# Nanobody design against a Eubacteriales transcriptional repressor

The target is a transcriptional repressor from Eubacteriales, possibly a single domain of it: MEKKQNFSRKREAILETLKATKTHPTAEWVYEQLKPSFPDLSLGTVYRNLGRFKKNGTIITVAVVNGQERYDADVSPHSHFVCTHCGAVLDINMEFLGPEDSAKVSRMLGAKVESHQIVFRGLCAACAAECKTNQGA

The starting binder is a nanobody (VHH), numbered sequentially along its chain: QVQLVESGGALVQPGGSLRLSCAASGFTSSIFLMRWYRQAPGKEREWVAGMFVSLDILSYEDSVKGRFTISRDDARNTVYLQMNSLKPEDTAVYYCNVLSSREYWGQGTQVTVSS

The two are predicted to dock like this:
């Protein structure tokens, strides 16, 4: 009874934490935010709940950076940029594809397109500037 | 423009009480975690108490349980820390922390407990 209620409260807290932040956090960051409120919280419980949320479409994985998944509770259409040097994950609040593009892919494959995700990868402004400076050294 | 303003820090004798306030303003997103941290001289900042607003979960560091109470005034977006039975070990700068769309910190308020 008590374990079942605490598990449900932990699950709700994990989701609310993801909804609060716009930093595209890792599972470990979520764990660190909640550990004080739930002293018996394990990282394994965090991972299991994130898996549940991914399966039911409540969250998405937007990138993998240094072997760690980055999550977003904003499942509305938008795009991301990943800095391959520093690992920053940035929102791009622009639509690059429309229904025509999805329809085209569906015709090409004889398939039903249900979603898409666009991720740009490269160097962020700071890392790109640092790279130019270091070339002169 | 988001602001967190702590107040209520003072010098008190052991066994005394204080009530800290943190007035939160300028938020356009819901506030869902309201927390108090403290930092004693020469020590790292430590979590003291927290409120998970939407789930009505209150939590406390073991050393303050039964002495400190976190609460809030929903109408004013103000969180309070009622501190009773104060000890010299509670001497610290107390910081308000809010998690909304981002994490925000106040500037801190000094609490000193000495005879």
């Amino acid at each position: 009874m008590e374990k079942k209620q605490n598990f449900s409260r932990k699950r709700e807290a994990i989701l609310e934490t993801l909804k609060a932040t716009k930093t595209h956090p890792t599972a470990e960051w979520v764990y660190e935010q909640l550990k004080p409120s739930f002293p018996d919280l394990s990282l394994g419980t965090v991972y299991r709940n994130l898996g549940r949320f991914k399966k039911n479409g409540t969250i998405i994985t937007v990138a993998v950076v240094n072997g760690q998944e980055r999550y977003d509770a904003d499942v509305s259409p938008h795009s991301h940029f990943v800095c391959t040097h520093c690992g920053a994950v940035l929102d791009i609040n622009m639509e690059f594809l429309g229904p025509e593009d999805s329809a085209k892919v569906s015709r090409m494959l004889g398939a039903k397109v249900e979603s898409h995700q666009i991720v740009f990868r490269g160097l962020c402004a700071a890392c790109a500037a640092e790279c130019k400076t270091n070339q002169g050294a | 423009q988001v602001q967190l303003v702590e107040s209520g820090g003072a010098l008190v004798q052991p066994g005394g009480s204080l009530r800290l306030s943190c007035a939160a303003s300028g938020f356009t997103s819901s506030i869902f975690l309201m927390r108090w941290y403290r930092q004693a001289p020469g020590k790292e900042r430590e979590w003291v108490a927290g409120m998970f607003v939407s789930l009505d979960i209150l939590s406390y560091e073991d050393s303050v349980k039964g002495r400190f109470t976190i609460s809030r005034d929903d109408a004013r977006n103000t969180v309070y820390l009622q501190m009773n039975s104060l000890k010299p070990e509670d001497t610290a700068v107390y910081y308000c922390n809010v998690l909304s769309s981002r994490e925000y910190w106040g500037q801190g308020t000094q609490v000193t407990v000495s005879s």

All structures and effects on binding described here are computed, not measured.

## CDR2 and the target's helices

The first variant carries F52I in the binder's CDR2, where Phe52 lies against Ala13, Glu16 and Leu34 in the target's helices. It ranks better than the starting design and becomes the baseline, the design on which new variants are built and against which they are judged. Ile52 rests on target Ser37 and Phe38 instead. A compact, branched hydrophobic side chain may fit this space more comfortably than a flat ring.

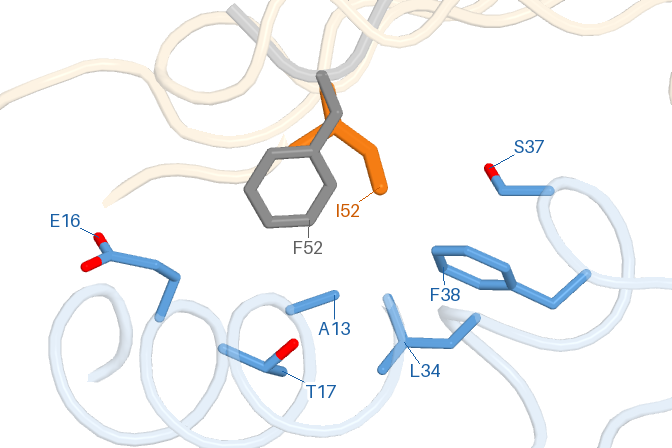
F52I near target Ala13, Glu16, Leu34, Ser37 and Phe38, with the old side chain in gray, the new one in orange and target residues in blue. Throughout, dashed lines are the polar contacts of just the one model drawn; the text follows the consensus of the predictions, so the two can differ.

The next variant pairs S59T in CDR2 with S100G in CDR3. Binder Ser59 only grazes target Pro36 and Ser37, and Ser100 is just as lightly engaged with target Ala20 and Thr21. The pair ranks worse and is dropped. Thr59 settles against Ser37, while Gly100 stays marginal. The contacts do not explain the decline, and either replacement could be responsible.

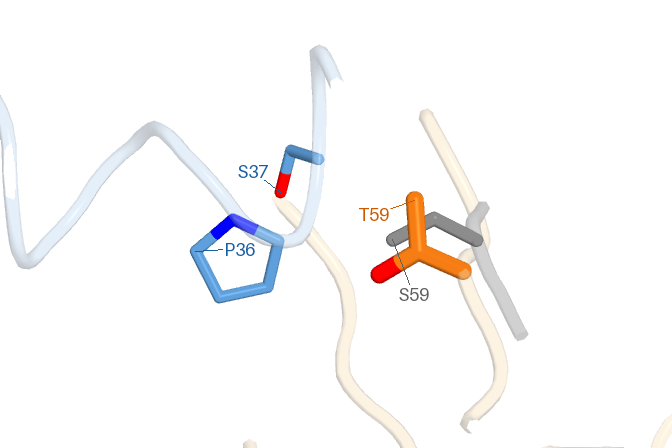
S59T beside target Pro36 and Ser37.

## CDR3 at the target loop

R102Y replaces a CDR3 arginine that has no lasting contact with the target. By the model, this variant is more likely to bind, and Tyr102 joins the baseline. The tyrosine lies against Thr23 in a target loop, and neighboring binder Ser101 gains contact with target Lys22. The ring probably offers the loop a firmer surface than a flexible arginine does.

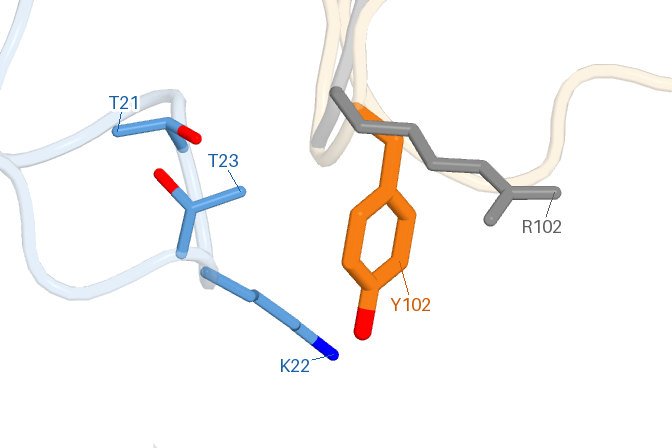
R102Y with target Thr21, Lys22 and Thr23.

## CDR1 and CDR2 around target Glu16

I52F returns phenylalanine to CDR2 in place of the isoleucine that touches target Ser37 and Phe38. The ranking is essentially unchanged, so Ile52 stays. The ring again meets target Ala13, Glu16 and Leu34. Binder Leu33 and Ile57 pick up target Gln33 and Ser37, respectively, and binder Ser54 hydrogen-bonds to Glu16. Meanwhile, binder Phe32 loses Leu34, and binder Leu55 loses target Glu12 and Ala13. These shifts may cancel, which suggests that isoleucine's earlier advantage depends on the rest of the binder.

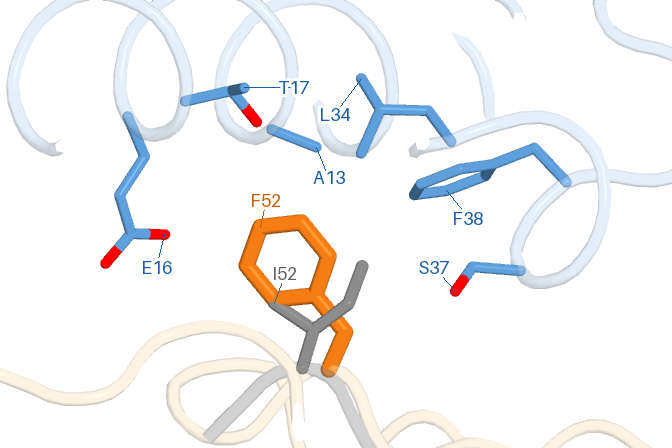
I52F among target Ala13, Glu16, Leu34, Ser37 and Phe38.

F32Y in CDR1 comes together with S100D in CDR3. Binder Phe32 covers target Glu16, Thr17, Ala20 and Leu34, whereas Ser100 skims target Ala20 and Thr21. This variant ranks far worse and is set aside. Tyr32 finds no stable contact, and Asp100 only brushes Ala20. Binder Ile52 loses target Ser37, although binder Ser101 gains a main-chain hydrogen bond with Ala20. The added hydroxyl may be hard to bury where the ring sat, but the aspartate's charge could also be at fault.

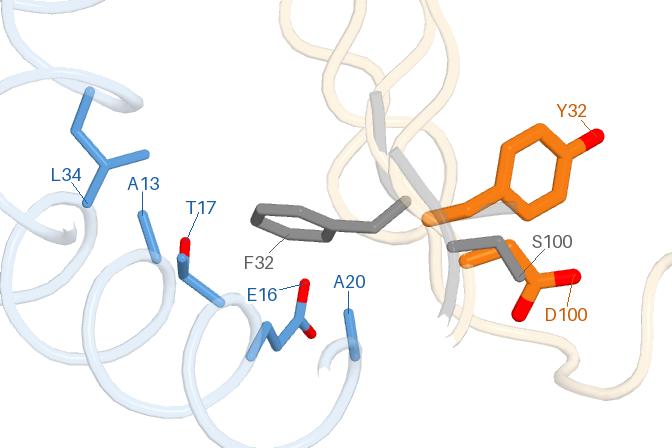
F32Y and S100D, shown with target Glu16, Thr17, Ala20 and Leu34.

Another variant combines F32T, at the same CDR1 ring, with L55G in CDR2. Binder Leu55 lies on target Glu12 and Ala13 and has a backbone hydrogen bond to target Arg9. The model finds this design far less likely to bind, and the baseline stands. The binder cannot be placed reliably on the target, so there are no new contacts to interpret. Shrinking both hydrophobic side chains may remove too much buried surface, though their effects cannot be separated.

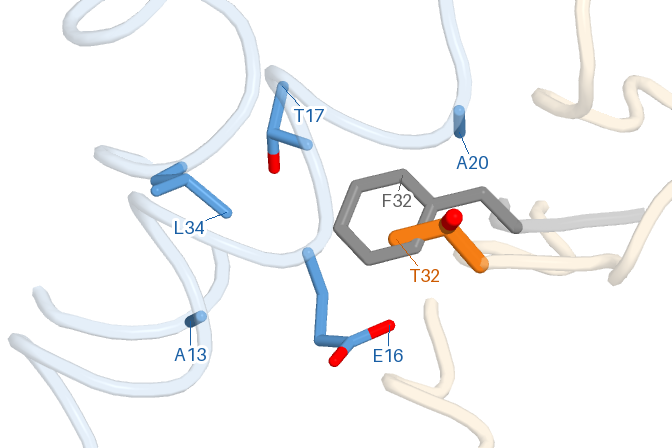
The site of F32T, with target Glu16, Thr17, Ala20 and Leu34.

L55H and I57L both alter CDR2, where Leu55 meets target Arg9, Glu12 and Ala13, and Ile57 leans on target Arg9 and Phe38. Together they rank far worse, and neither is kept. His55 trades leucine's contacts for a hydrogen bond to target Glu16, while Leu57 retains only Phe38. In CDR3, Ser101 gains a main-chain hydrogen bond with target Ala20, and Tyr102 reaches target Lys22. These additions apparently cannot make up for the looser hold around Arg9, Glu12 and Ala13.

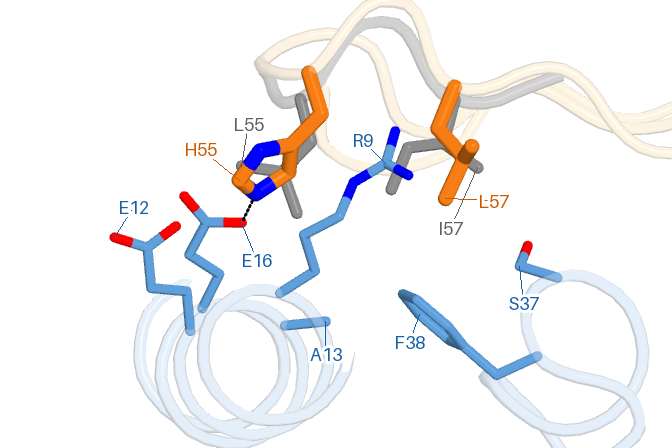
L55H and I57L near target Arg9, Glu12, Ala13, Glu16 and Phe38.

## CDR1 and CDR3 around target Ala20

F32G and S101G remove side chains from CDR1 and CDR3. Binder Phe32 covers target Glu16, Thr17, Ala20 and Leu34. Binder Ser101 rests on target Lys22 and forms backbone hydrogen bonds with it and with Thr21. The variant ranks better, and both glycines enter the baseline.

Gly32 hardly reaches Ala20, but Gly101 bonds main chain to main chain with Ala20 and Lys22 and keeps the bond to Thr21. Binder Ser54 now hydrogen-bonds to Glu16, binder Leu55 lies against that same glutamate, and binder Leu99 meets Ala20, while binder Ile52 loses target Ser37. Less bulk plausibly lets the binder's loops settle closer, although neither glycine can be credited alone.

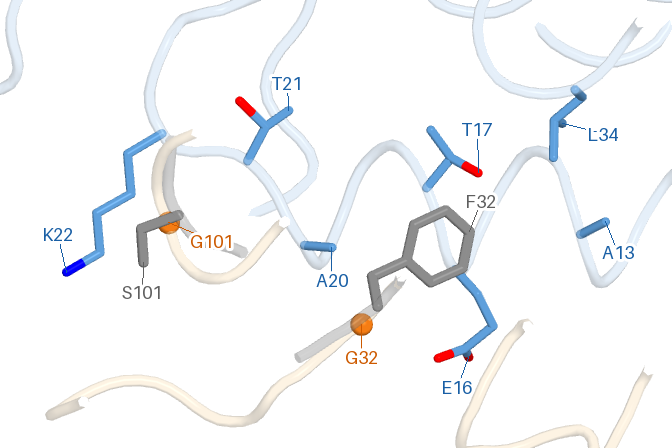
S101G and F32G with target Glu16, Thr17, Ala20, Thr21, Lys22 and Leu34.

## CDR2 near target Arg9 and Glu12

I57E puts a negative charge in CDR2, where isoleucine touches target Phe38. The design is about as likely to bind as before, by the model, and Ile57 remains. Glu57 keeps the Phe38 contact and forms a salt bridge with target Arg9. The cost of drawing charged groups out of water may offset their attraction.

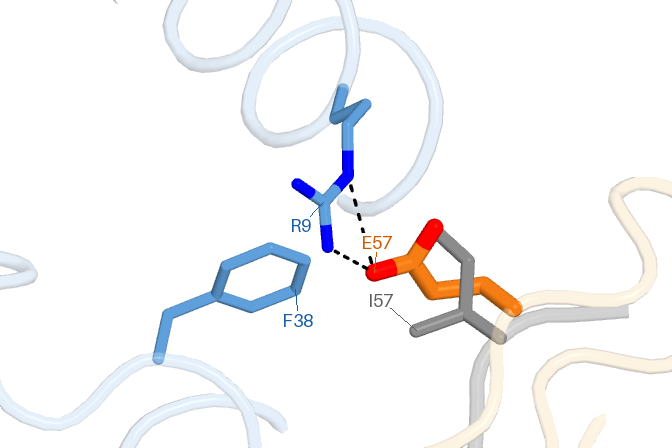
I57E next to target Arg9 and Phe38.

L55Y in CDR2 is paired with S100R in CDR3. Binder Leu55 spans target Glu12, Ala13 and Glu16, while Ser100 has only glancing contact with target Ala20. The result ranks far worse than the baseline and is discarded. Tyr55 keeps Glu12 and Glu16 but loses Ala13, and Arg100 stays peripheral. Binder Ile31 picks up target Lys19, and binder Gly32 and Ile52 engage Glu16, but binder Gly101 loses its hydrogen bond to target Thr21. Either larger side chain could be pushing the binder into a less favorable position.

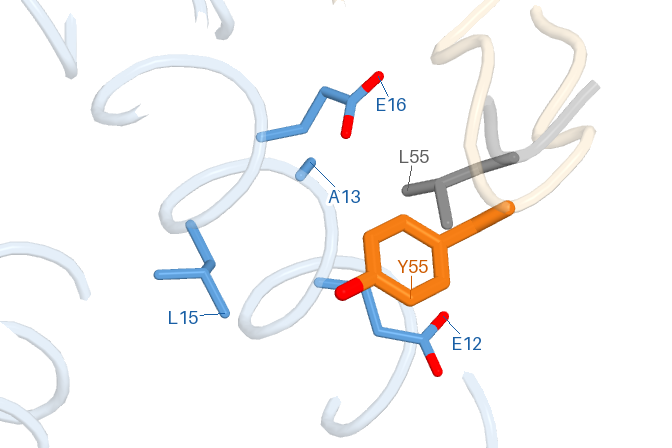
L55Y with target Glu12, Ala13, Leu15 and Glu16.

## The target surface from Glu16 to Trp29

Y102S takes away the CDR3 ring that lies across target Lys22 and Thr23. Binding becomes less likely, by the model, so tyrosine is retained. Ser102 merely brushes target Ala20 and is probably too short to cover the loop.

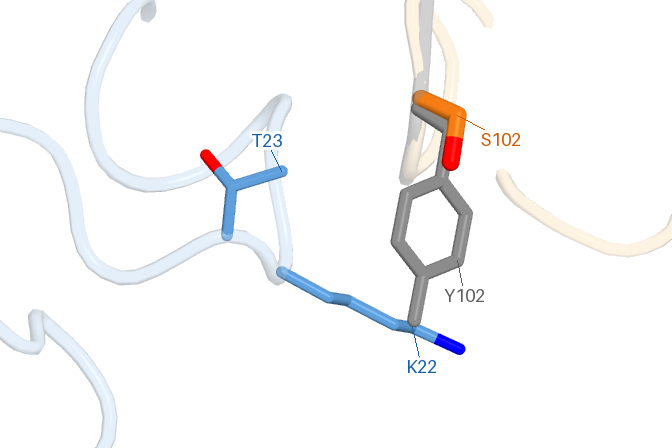
Y102S beside target Lys22 and Thr23.

S54Y and G101Q enlarge small residues in CDR2 and CDR3. Binder Ser54 hydrogen-bonds to target Glu16, and Gly101 bonds through its backbone to target Ala20, Thr21 and Lys22. This combination ranks far worse and is not carried forward. Tyr54 lies against Glu16 without the hydrogen bond, while Gln101 preserves the backbone bonds and adds packing against Lys22. The lost bond to Glu16 is a plausible cause, as is crowding at either position.

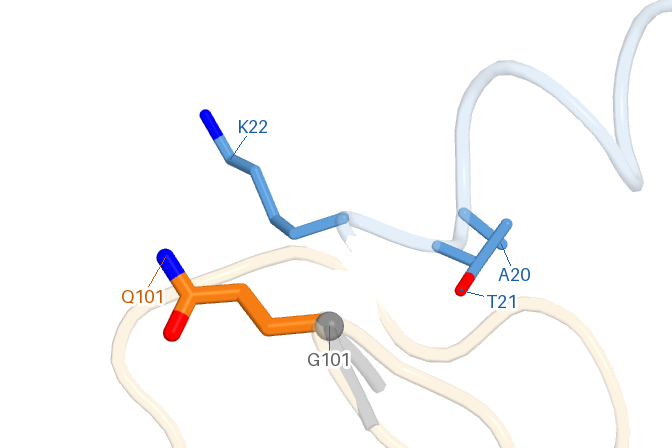
G101Q alongside target Ala20, Thr21 and Lys22.

S54T adds a methyl group to the CDR2 serine that bonds to target Glu16. It ranks level with the baseline, which keeps Ser54. Thr54 also hydrogen-bonds to Glu16, suggesting that either small hydroxyl side chain suits this carboxylate.

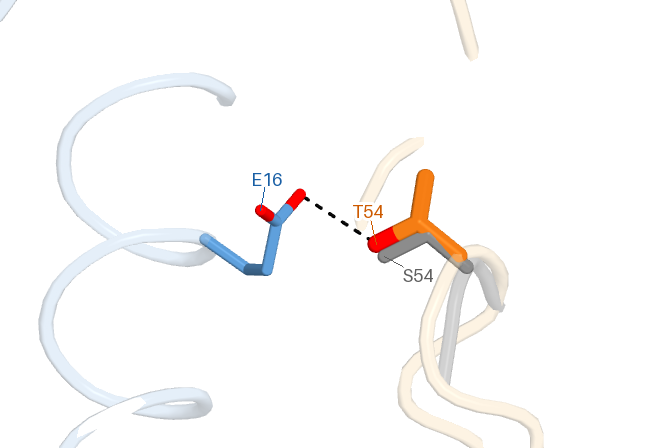
S54T and target Glu16.

In CDR1, G32P replaces a glycine that scarcely meets target Ala20. The model sees no real change in the likelihood of binding, and Gly32 stays. Pro32 sits more fully against Ala20, while binder Ile52 loses target Phe38. The gain and the loss may balance.

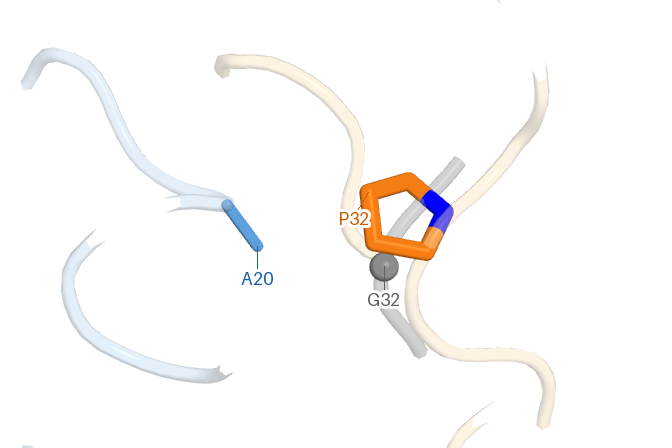
G32P close to target Ala20.

Y102T puts threonine in place of the CDR3 tyrosine covering target Lys22 and Thr23. The variant ranks worse, leaving Tyr102 in the baseline. Thr102 makes only faint contact with Thr23. As with serine, a hydroxyl on a short side chain is no substitute, which points to the ring's reach and surface as the useful features.

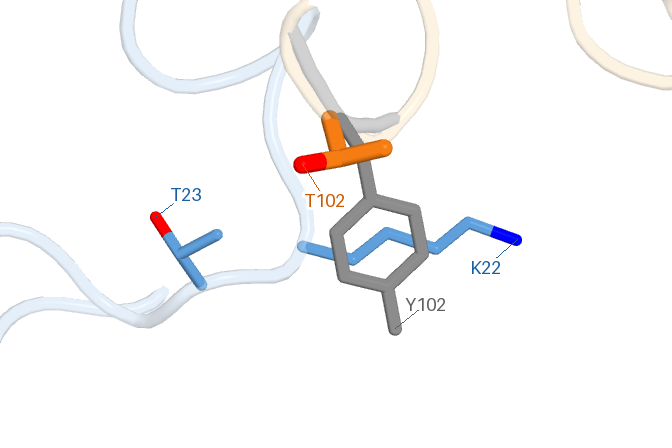
Y102T near target Lys22 and Thr23.

L99M changes the CDR3 leucine that rests on target Ala20 and Trp29. The ranking holds about steady, and Leu99 is kept. Met99 touches the same residues, although binder Ile52 loses target Phe38. The site seems to accept either of these similarly sized hydrophobic side chains.

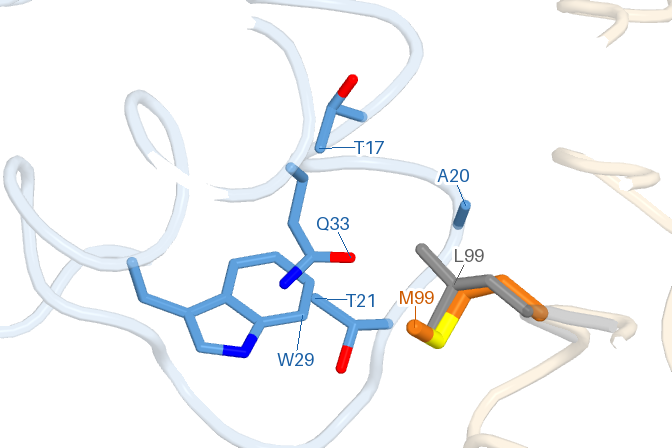
L99M among target Thr17, Ala20, Thr21, Trp29 and Gln33.

## The whole interface

The best design carries F32G, F52I, S101G and R102Y: QVQLVESGGALVQPGGSLRLSCAASGFTSSIGLMRWYRQAPGKEREWVAGMIVSLDILSYEDSVKGRFTISRDDARNTVYLQMNSLKPEDTAVYYCNVLSGYEYWGQGTQVTVSS

It ranks far better than the starting nanobody, and its interface is predicted with confidence.

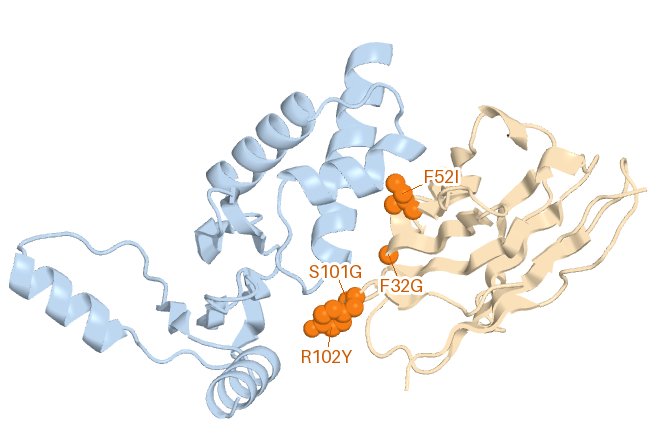
The final complex, with the target in pale blue, the binder in pale orange and the side chains that differ from the start as orange spheres.

The predictions favor a CDR3 that follows target Ala20 through Thr23 closely. Binder Gly101 supplies backbone hydrogen bonds, and Tyr102 lays a ring over Lys22 and Thr23. That tyrosine is the best-supported choice, since it outranks arginine, serine and threonine in single replacements. At binder position 99, leucine or methionine suits target Ala20 and Trp29.

In CDR2, the predictions favor medium-sized aliphatic side chains around a small hydrogen-bond donor. Ile52 meets target Ala13 and Phe38 in the final model, though phenylalanine ranks about equally in the one comparison made with Tyr102 present. Leu55 covers target Glu12, Ala13 and Glu16, and serine or threonine at binder position 54 bonds to Glu16. Binder position 57 accepts isoleucine or glutamate against Phe38, with no evident reward for a salt bridge. In CDR1, position 32 can be as small as glycine or proline, at least alongside Gly101.

Around these positions, binder Ser29, Arg35 and Ser59 hydrogen-bond to target Lys22, Gln33 and Ser37, respectively, and framework Trp47 rests on target Pro36. None of these binder residues is tested on its own.

The predictions most clearly disfavor short polar side chains at binder position 102. Variants that replace Leu55 or Ser100, put tyrosine or threonine at position 32, or enlarge positions 54 and 101 together also rank worse. Those choices are best avoided, with the caveat that each appears only in paired replacements.